# Antibody Fv variants against Legionella pneumophila uL24

The starting design is an antibody Fv that sits across several strands and neighbouring loops of large ribosomal subunit protein uL24 from Legionella pneumophila. Every structure and every effect on binding here is a computational judgement from a model of the interface, not a measurement.

Target: MKRIKSGDEVIVIAGKSKGHIGKVLRVIDDAVVVEGGNLIKKHIKPNPQKPENKGGIITREAPLHVSNVAHYNPVTKKADKVGFKYLESNGVSKKVRYYKSNNEIIDRI

Starting design: VH: QVQLVQSGAEVKKPGASVKVSCKAFGYNFTEYDIHWVRQAPGQGLEWVGWIYYNTGLTNYAQKFQGRVTMTRDTSISTAYMELSRLRSDDTAVYYCARDLGLFLGLGIWGQGTMVTVSS VL: DIQMTQSPSSVSASVGDRVTIACRASESVEVFLNWYQQRPGKAPQLLIYAANFLKSGVPSRFSGSGSGTDFTLTINSLQPEDFATYYCQQTIEYPWTFGGGTKLEIK

Co-folded model of the target and the binder:
């Protein structure tokens, strides 16, 4: 089980976007893309075959190294570490993540 | 195992069309875009375009617009590239490739399909 | 369109050498620059994406650096399997474009 997954709330702890809090859009190997984090301007060329695609300048999230993000604990309002534990429900053992600072479960059961 | 398997080699005359297939295995076909890249013999790589699997939206390099059509059949996890009005300089290996996601790069490649256009 | 220029077009090196390959974009691609390896008769394989992220399963002797317009692929301590052609590619805008390639040959 990975420490950081798509949909997690994270805070950027190093680099240009330090302090940014956002949702993880995607995790690829050691790269994490965070909504609104590490923003780069991008020129999109018009596509004549797709009139709805008019081109222009858009903002794109560049990847961040996984070591530059941490879980954001919404209760403590701080960066947090995560632990792993097993919960039993209806005879099924499920590995879940929890915030170490307050033991709150991150994953839905 | 994640892989892309392409249709076999094709020999065509100038003016004809070719349709290359690319069947996906080992992943949710609806989560990733398919790109097409070609390589003429002894030459470098040239991006042809992509298709967004979920919606069928496409984007083609300008030099192929009007001659290329990319489609997909979600029921059999297969993408297609059709190139019409073939010329001898369309002779190339055509690759399909899967995006890593968020347009970051082409992480999984098919084996390639040689298309030869000759009189 | 963004033109990608690689240099050198070929390089001869020995097993154990350190090799660098340069890629220059005609306009800024920020960090959206990839490196591919292609062995003769094979499909390309992704080595590095977004300038310096190593694709899973790629040996750590490969590294990428740069941003904006100037990028470098470095191979530390060449191995026999590294003799191939290398391509850079930008993904900041369509059409995606590749460099002309750098052929790495055994000396």
């Amino acid at each position: 089980m990975k420490r950081i997954k798509s949909g997690d709330e994270v805070i950027v702890i190093a680099g240009k976007s330090k302090g940014h809090i956002g949702k993880v859009l995607r995790v690829i190997d050691d790269a994490v893309v965070v909504e609104g984090g590490n923003l780069i301007k991008k020129h999109i060329k018009p596509n004549p075959q797709k009139p709805e695609n008019k081109g222009g300048i858009i903002t794109r999230e560049a990847p961040l190294h996984v070591s530059n993000v941490a879980h954001y604990n919404p209760v403590t309002k701080k960066a947090d570490k995560v632990g792993f534990k097993y919960l039993e429900s209806n005879g099924v053992s499920k590995k879940v993540r929890y915030y170490k600072s307050n033991n709150e479960i991150i994953d839905r059961i | 195992q994640v892989q892309l398997v392409q249709s076999g080699a094709e020999v065509k005359k100038p003016g004809a069309s070719v349709k290359v297939s690319c069947k996906a295995f080992g992943y949710n076909f609806t989560e990733y875009d398919i790109h097409w890249v070609r390589q003429a013999p002894g030459q470098g790589l040239e991006w042809v375009g992509w298709i967004y699997y979920n919606t069928g939206l496409t984007n083609y390099a300008q030099k192929f617009q009007g001659r290329v059509t990319m489609t997909r059949d979600t029921s059999i996890s297969t993408a297609y590239m059709e190139l019409s009005r073939l010329r001898s300089d369309d002779t190339a290996v055509y690759y399909c490739a899967r995006d890593l996601g968020l347009f970051l790069g082409l992480g999984i490649w098919g084996q390639g399909t040689m298309v030869t256009v000759s009189s | 369109d963004i033109q990608m220029t690689q240099s050198p077009s070929s390089v001869s090196a020995s097993v154990g050498d350190r090799v660098t390959i340069a890629c220059r974009a005609s306009e800024s691609v920020e960090v959206f620059l990839n490196w591919y390896q292609q062995r003769p008769g094979k499909a390309p394989q992704l080595l590095i994406y977004a300038a310096n992220f190593l694709k899973s399963g790629v040996p750590s002797r490969f590294s990428g650096s740069g941003s904006g317009t100037d990028f470098t692929l470095t191979i530390n301590s060449l191995q026999p399997e590294d003799f191939a052609t290398y391509y850079c590619q930008q993904t900041i805008e369509y059409p995606w474009t590749f460099g002309g390639g750098t052929k790495l040959e055994i000396k």

HC and LC mark the binder's heavy and light chains, each numbered sequentially. CDR-H3 lies against target R26, I28, V33, R60 and P63. CDR-L2 and framework residue LC Y49 cover target I28 to A31 and P63 to H65, while CDR-L1 and CDR-L3 reach target I40, K42, R60 and A62. Each mutant carries one swap and is compared with the working design, the best one so far.

## LC K55R

LC K55, in CDR-L2, only grazes target D29. The complex bearing LC K55R is likely tighter than the starting one, and the swap is kept.

The arginine rests against target D29 and forms a salt bridge, probably because its broad guanidinium group meets the carboxylate more easily. LC Y49 also settles against target D29, and LC S28 gains a backbone hydrogen bond to target K42.

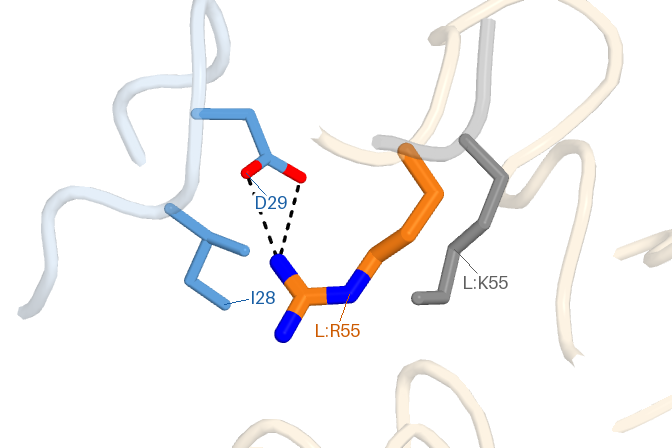
LC K55R beside target I28 and D29, with the old side chain gray, the new one orange and target residues blue. These views use one predicted model apiece and draw its polar contacts as dashes; the text counts only contacts that most of the models share.

## HC G101E

HC G101, in CDR-H3, brushes target R26 and I28. With glutamate here, interaction is predicted to be strongly disfavoured, so the glycine stays.

The mutant cannot be placed reliably on the target. The loop may need glycine's small size or backbone freedom.

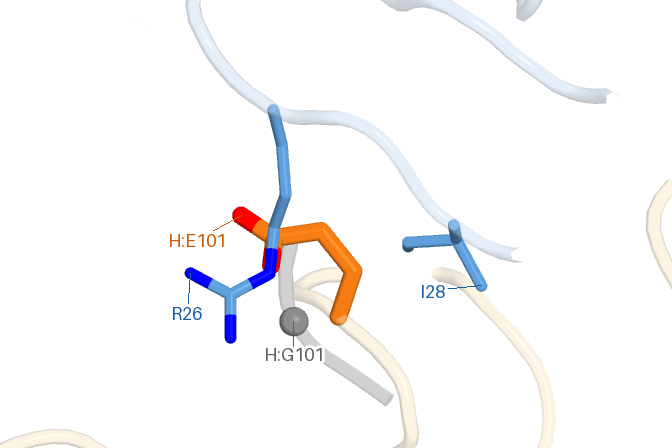
HC G101E laid onto the working design's pose, with target R26 and I28.

## HC F103G

HC F103, in CDR-H3, makes a backbone hydrogen bond to target R60. The predicted affinity of the glycine mutant comes out ahead, and the swap joins the working design.

The bond survives, since it needs no side chain. The contacts do not explain the gain, though glycine may let the loop relax.

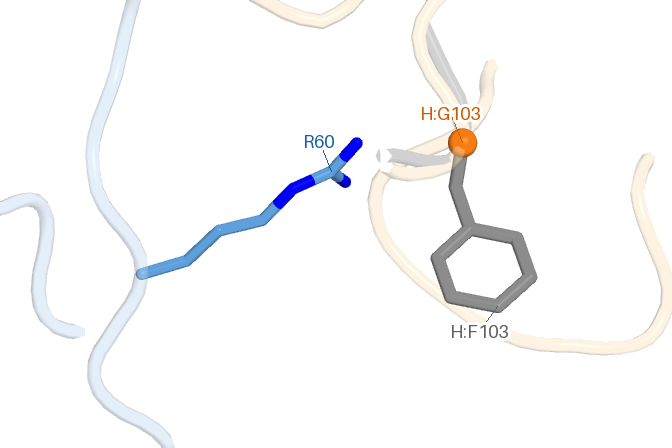
HC F103G with target R60.

## HC L57K

HC L57, in CDR-H2, touches target K50 in the starting design but has no stable partner in the working design. The lysine mutant probably binds better, by prediction, and is carried forward.

Lysine finds no lasting partner either, and LC F53 loses touch with target D30. Neither observation accounts for the improvement.

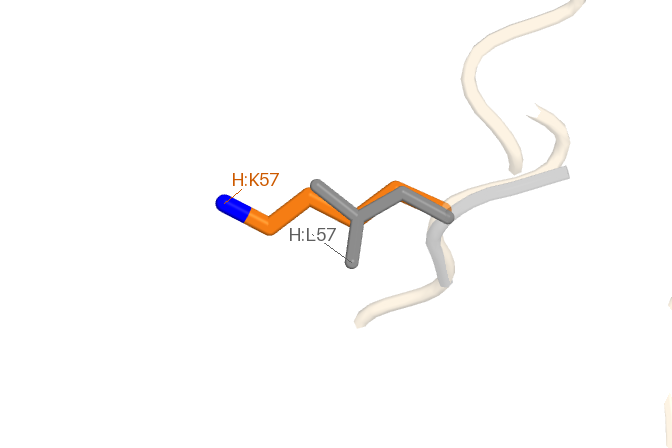
HC L57K, with no target residue near enough to draw.

## HC G101E alongside HC F103G and L57K

The glutamate swap is now made in the updated working design, where HC G101 still skims target R26 and I28. The computed result is weaker binding, and the swap is dropped.

Glutamate lies against target R26 in a salt bridge, and LC F53 regains target D30, but HC L100 loses its backbone hydrogen bond to target R26. A side chain here seems to disturb the loop by more than a charge pair repays.

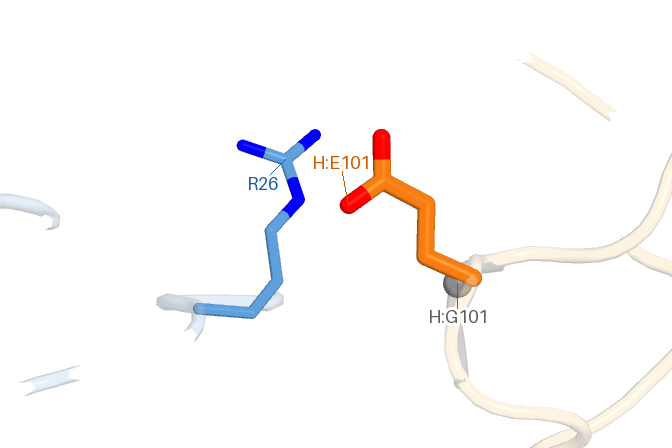
HC G101E with target R26.

## LC F53Q

LC F53, in CDR-L2, lies across target A31, P63, L64 and H65. The complex with glutamine here is predicted to be far looser, so phenylalanine remains.

Glutamine reaches only target A31, and LC S56 replaces LC Y49 in packing against target D29. A flexible polar side chain is presumably a poor cover for this largely nonpolar patch.

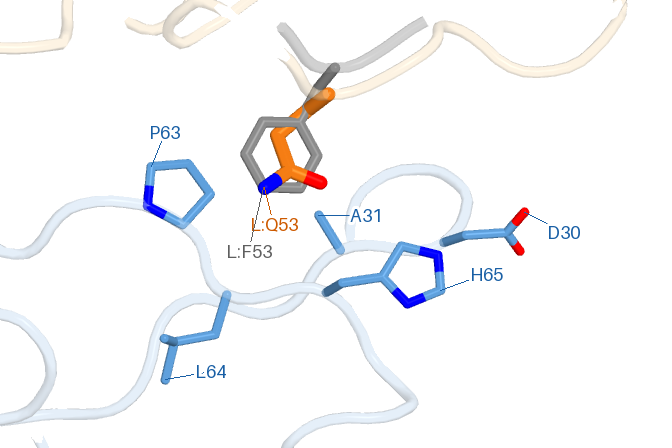
LC F53Q with target D30, A31, P63, L64 and H65.

## LC Y49N

LC Y49 rests on target I28, D29 and A31, hydrogen bonding to D29 and the I28 backbone. Under the asparagine swap, interaction is expected to be heavily disfavoured, and the working design is unchanged.

No dependable bound arrangement emerges. Asparagine can hydrogen bond, but is probably too short to reach the tyrosine's partners.

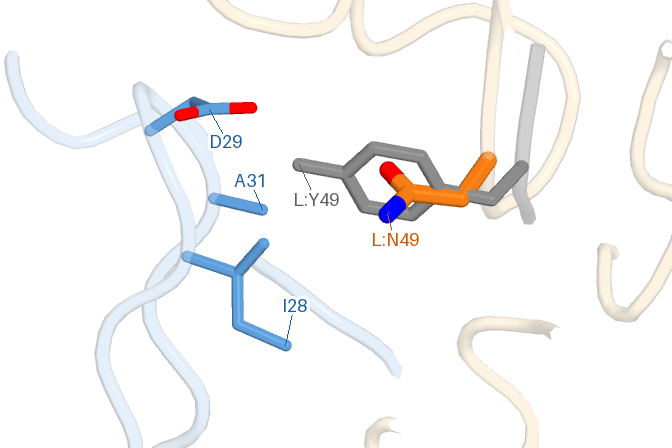
LC Y49N with target I28, D29 and A31.

## LC E30Y

LC E30, in CDR-L1, leans on target I40. The tyrosine mutant's modelled affinity comes out about even, and the swap is not adopted.

Tyrosine touches target I40 and K42 and hydrogen bonds to the target K41 backbone, while LC S28 loses its backbone bond to target K42. The gains and losses may cancel.

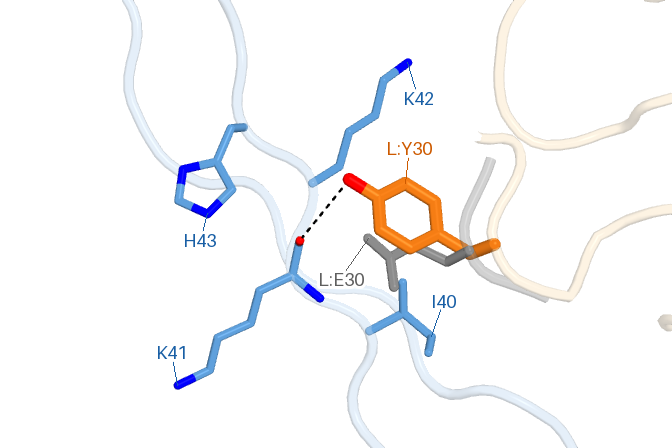
LC E30Y with target I40, K41, K42 and H43.

## HC L104F

HC L104, in CDR-H3, sits against target P63. The phenylalanine mutant is predicted to bind worse, so leucine is retained.

The ring keeps target P63 and adds I28 and V33, and LC S56 packs against target D29. These extra contacts do not explain the decline, though the bulk may strain the fit.

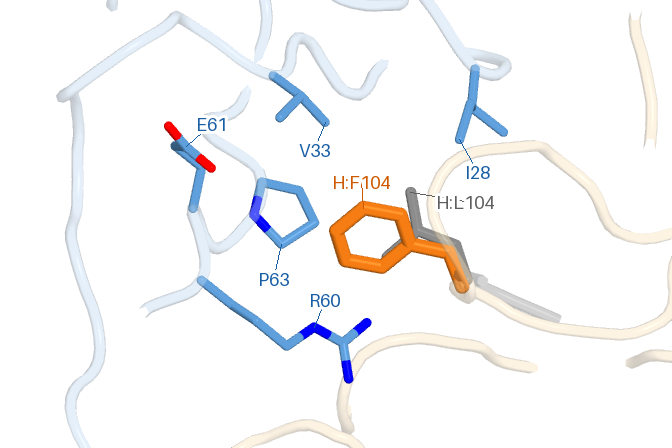
HC L104F with target I28, V33, R60, E61 and P63.

## HC Y32M

HC Y32, in CDR-H1, makes only glancing contact with target R26. Computed binding with methionine is essentially unaltered, and tyrosine stays.

Methionine has no persistent contact, which suggests that this peripheral position contributes little.

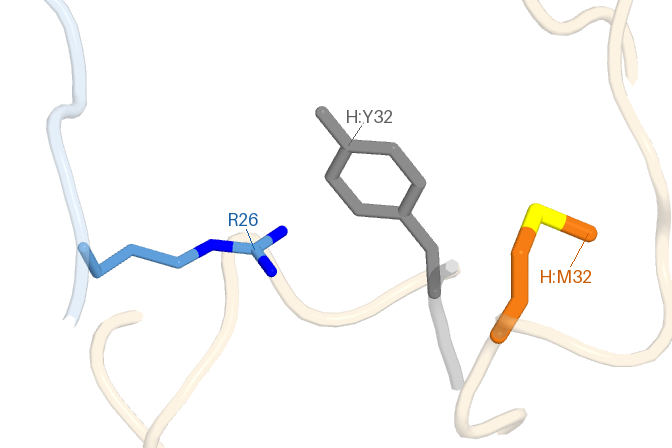
HC Y32M with target R26.

## LC F53M

Methionine replaces the LC F53 ring that spans target A31, P63, L64 and H65. The modelled complex is likely looser, and the swap is set aside.

Methionine holds target P63 and L64 but misses A31 and H65, and packing against target D29 again passes from LC Y49 to LC S56. Nonpolar character alone seems insufficient without the ring's broad face.

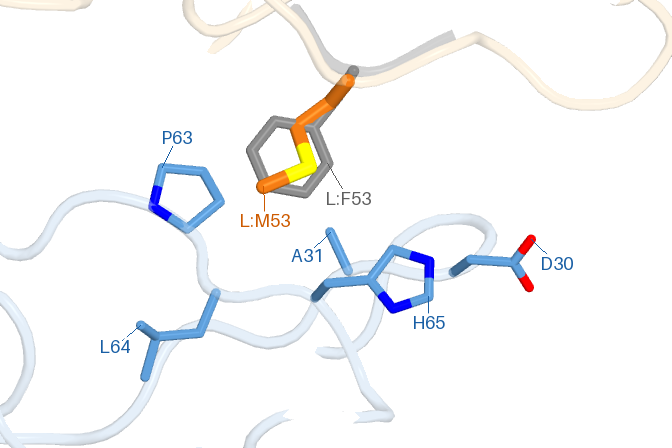
LC F53M with target D30, A31, P63, L64 and H65.

## LC Y49A

Alanine replaces LC Y49, which touches target I28, D29 and A31 and hydrogen bonds to the first two. Interaction is predicted to be disfavoured, so tyrosine is kept.

Alanine has no stable contact. HC L102 and HC G103 lose their backbone bonds to target R60, and LC R55 stops packing against target D29. New contacts join HC L104 to target I28, LC F53 to target D30 and LC I92 to target R60. This rearrangement suggests that the tyrosine helps seat both chains.

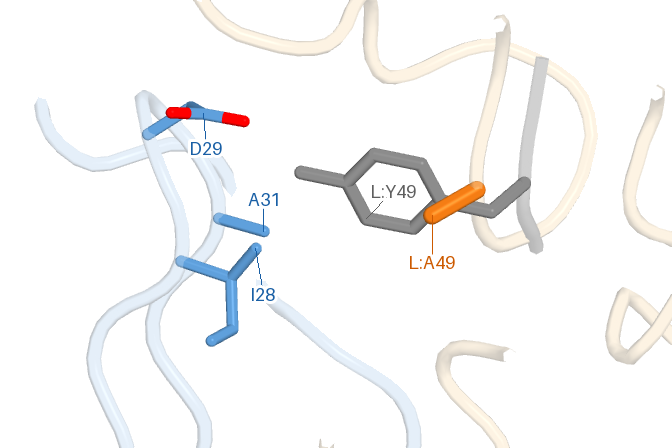
LC Y49A with target I28, D29 and A31.

## LC A50L

LC A50, in CDR-L2, rests on target P63. The leucine mutant's predicted affinity comes out far behind, and alanine stays.

The model settles on no trustworthy pose. A plausible reading is that leucine does not fit the space beside target P63.

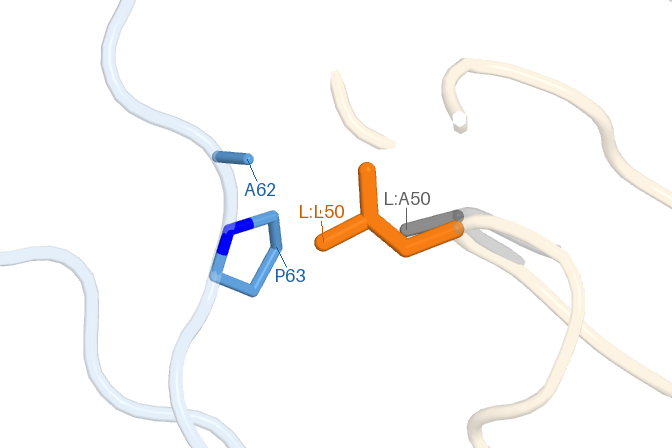
LC A50L laid onto the working design's pose, with target A62 and P63.

## LC S56D

LC S56, in CDR-L2, forms a backbone hydrogen bond to target D29. The aspartate mutant is expected to bind about equally and is not carried forward.

Aspartate keeps the bond and presses against target D29, but brings negative charge near target D29 and D30. Repulsion may offset the added contact.

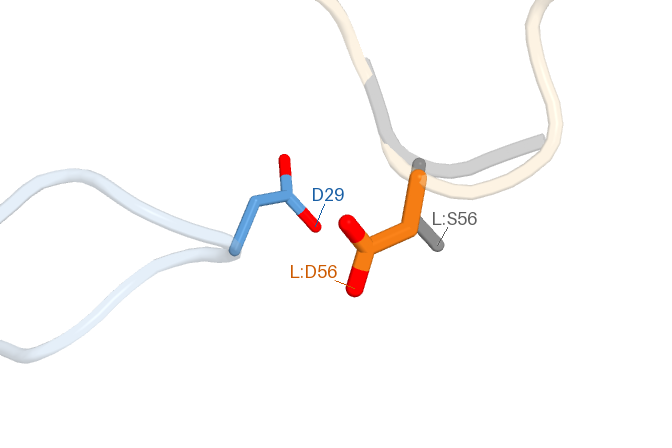
LC S56D with target D29.

## LC F53S

Serine takes the place of LC F53 over target A31, P63, L64 and H65. Computed binding is weaker, and the working design stands.

Serine makes no lasting contact. LC Y49 loses its packing against target D29 and A31, as does HC L102 against target R26, so the ring probably supports its neighbours too. The contacts do not show why glutamine costs more than serine.

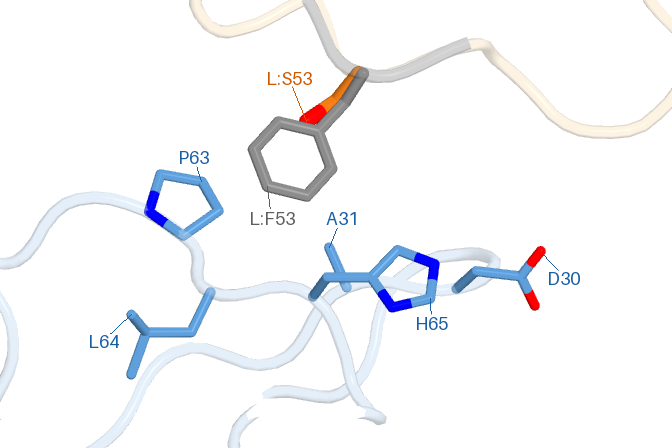
LC F53S with target D30, A31, P63, L64 and H65.

## LC K55R, HC F103G and HC L57K together

The best design overall carries these three swaps and is predicted to bind far better than the starting design. Its interface is modelled with moderate confidence.

Final design: VH: QVQLVQSGAEVKKPGASVKVSCKAFGYNFTEYDIHWVRQAPGQGLEWVGWIYYNTGKTNYAQKFQGRVTMTRDTSISTAYMELSRLRSDDTAVYYCARDLGLGLGLGIWGQGTMVTVSS VL: DIQMTQSPSSVSASVGDRVTIACRASESVEVFLNWYQQRPGKAPQLLIYAANFLRSGVPSRFSGSGSGTDFTLTINSLQPEDFATYYCQQTIEYPWTFGGGTKLEIK

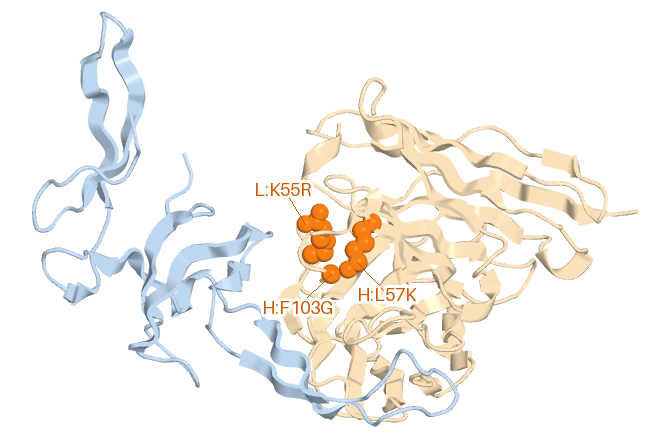
The final complex, with the target pale blue, the binder pale orange and the swapped side chains as orange spheres.

## What this target wants

The predictions favour aromatic rings in and beside CDR-L2: LC Y49 for packing and hydrogen bonds around target I28 and D29, and LC F53 to span target A31 and P63 to H65. They also prefer a small residue at LC 50, against target P63, and arginine over lysine at LC 55, opposite target D29.

CDR-H3 holds target R26 and R60 through backbone hydrogen bonds, with its leucines supplying nonpolar contact. Here the predictions favour glycine at HC 101 and HC 103, and leucine over phenylalanine at HC 104. Lysine is preferred at HC 57 without an evident contact, while LC 30, LC 56 and HC 32 tolerate the one swap tried at each.

The predictions argue against removing either light-chain ring, enlarging LC A50 or HC L104, or giving up HC G101 for a salt bridge.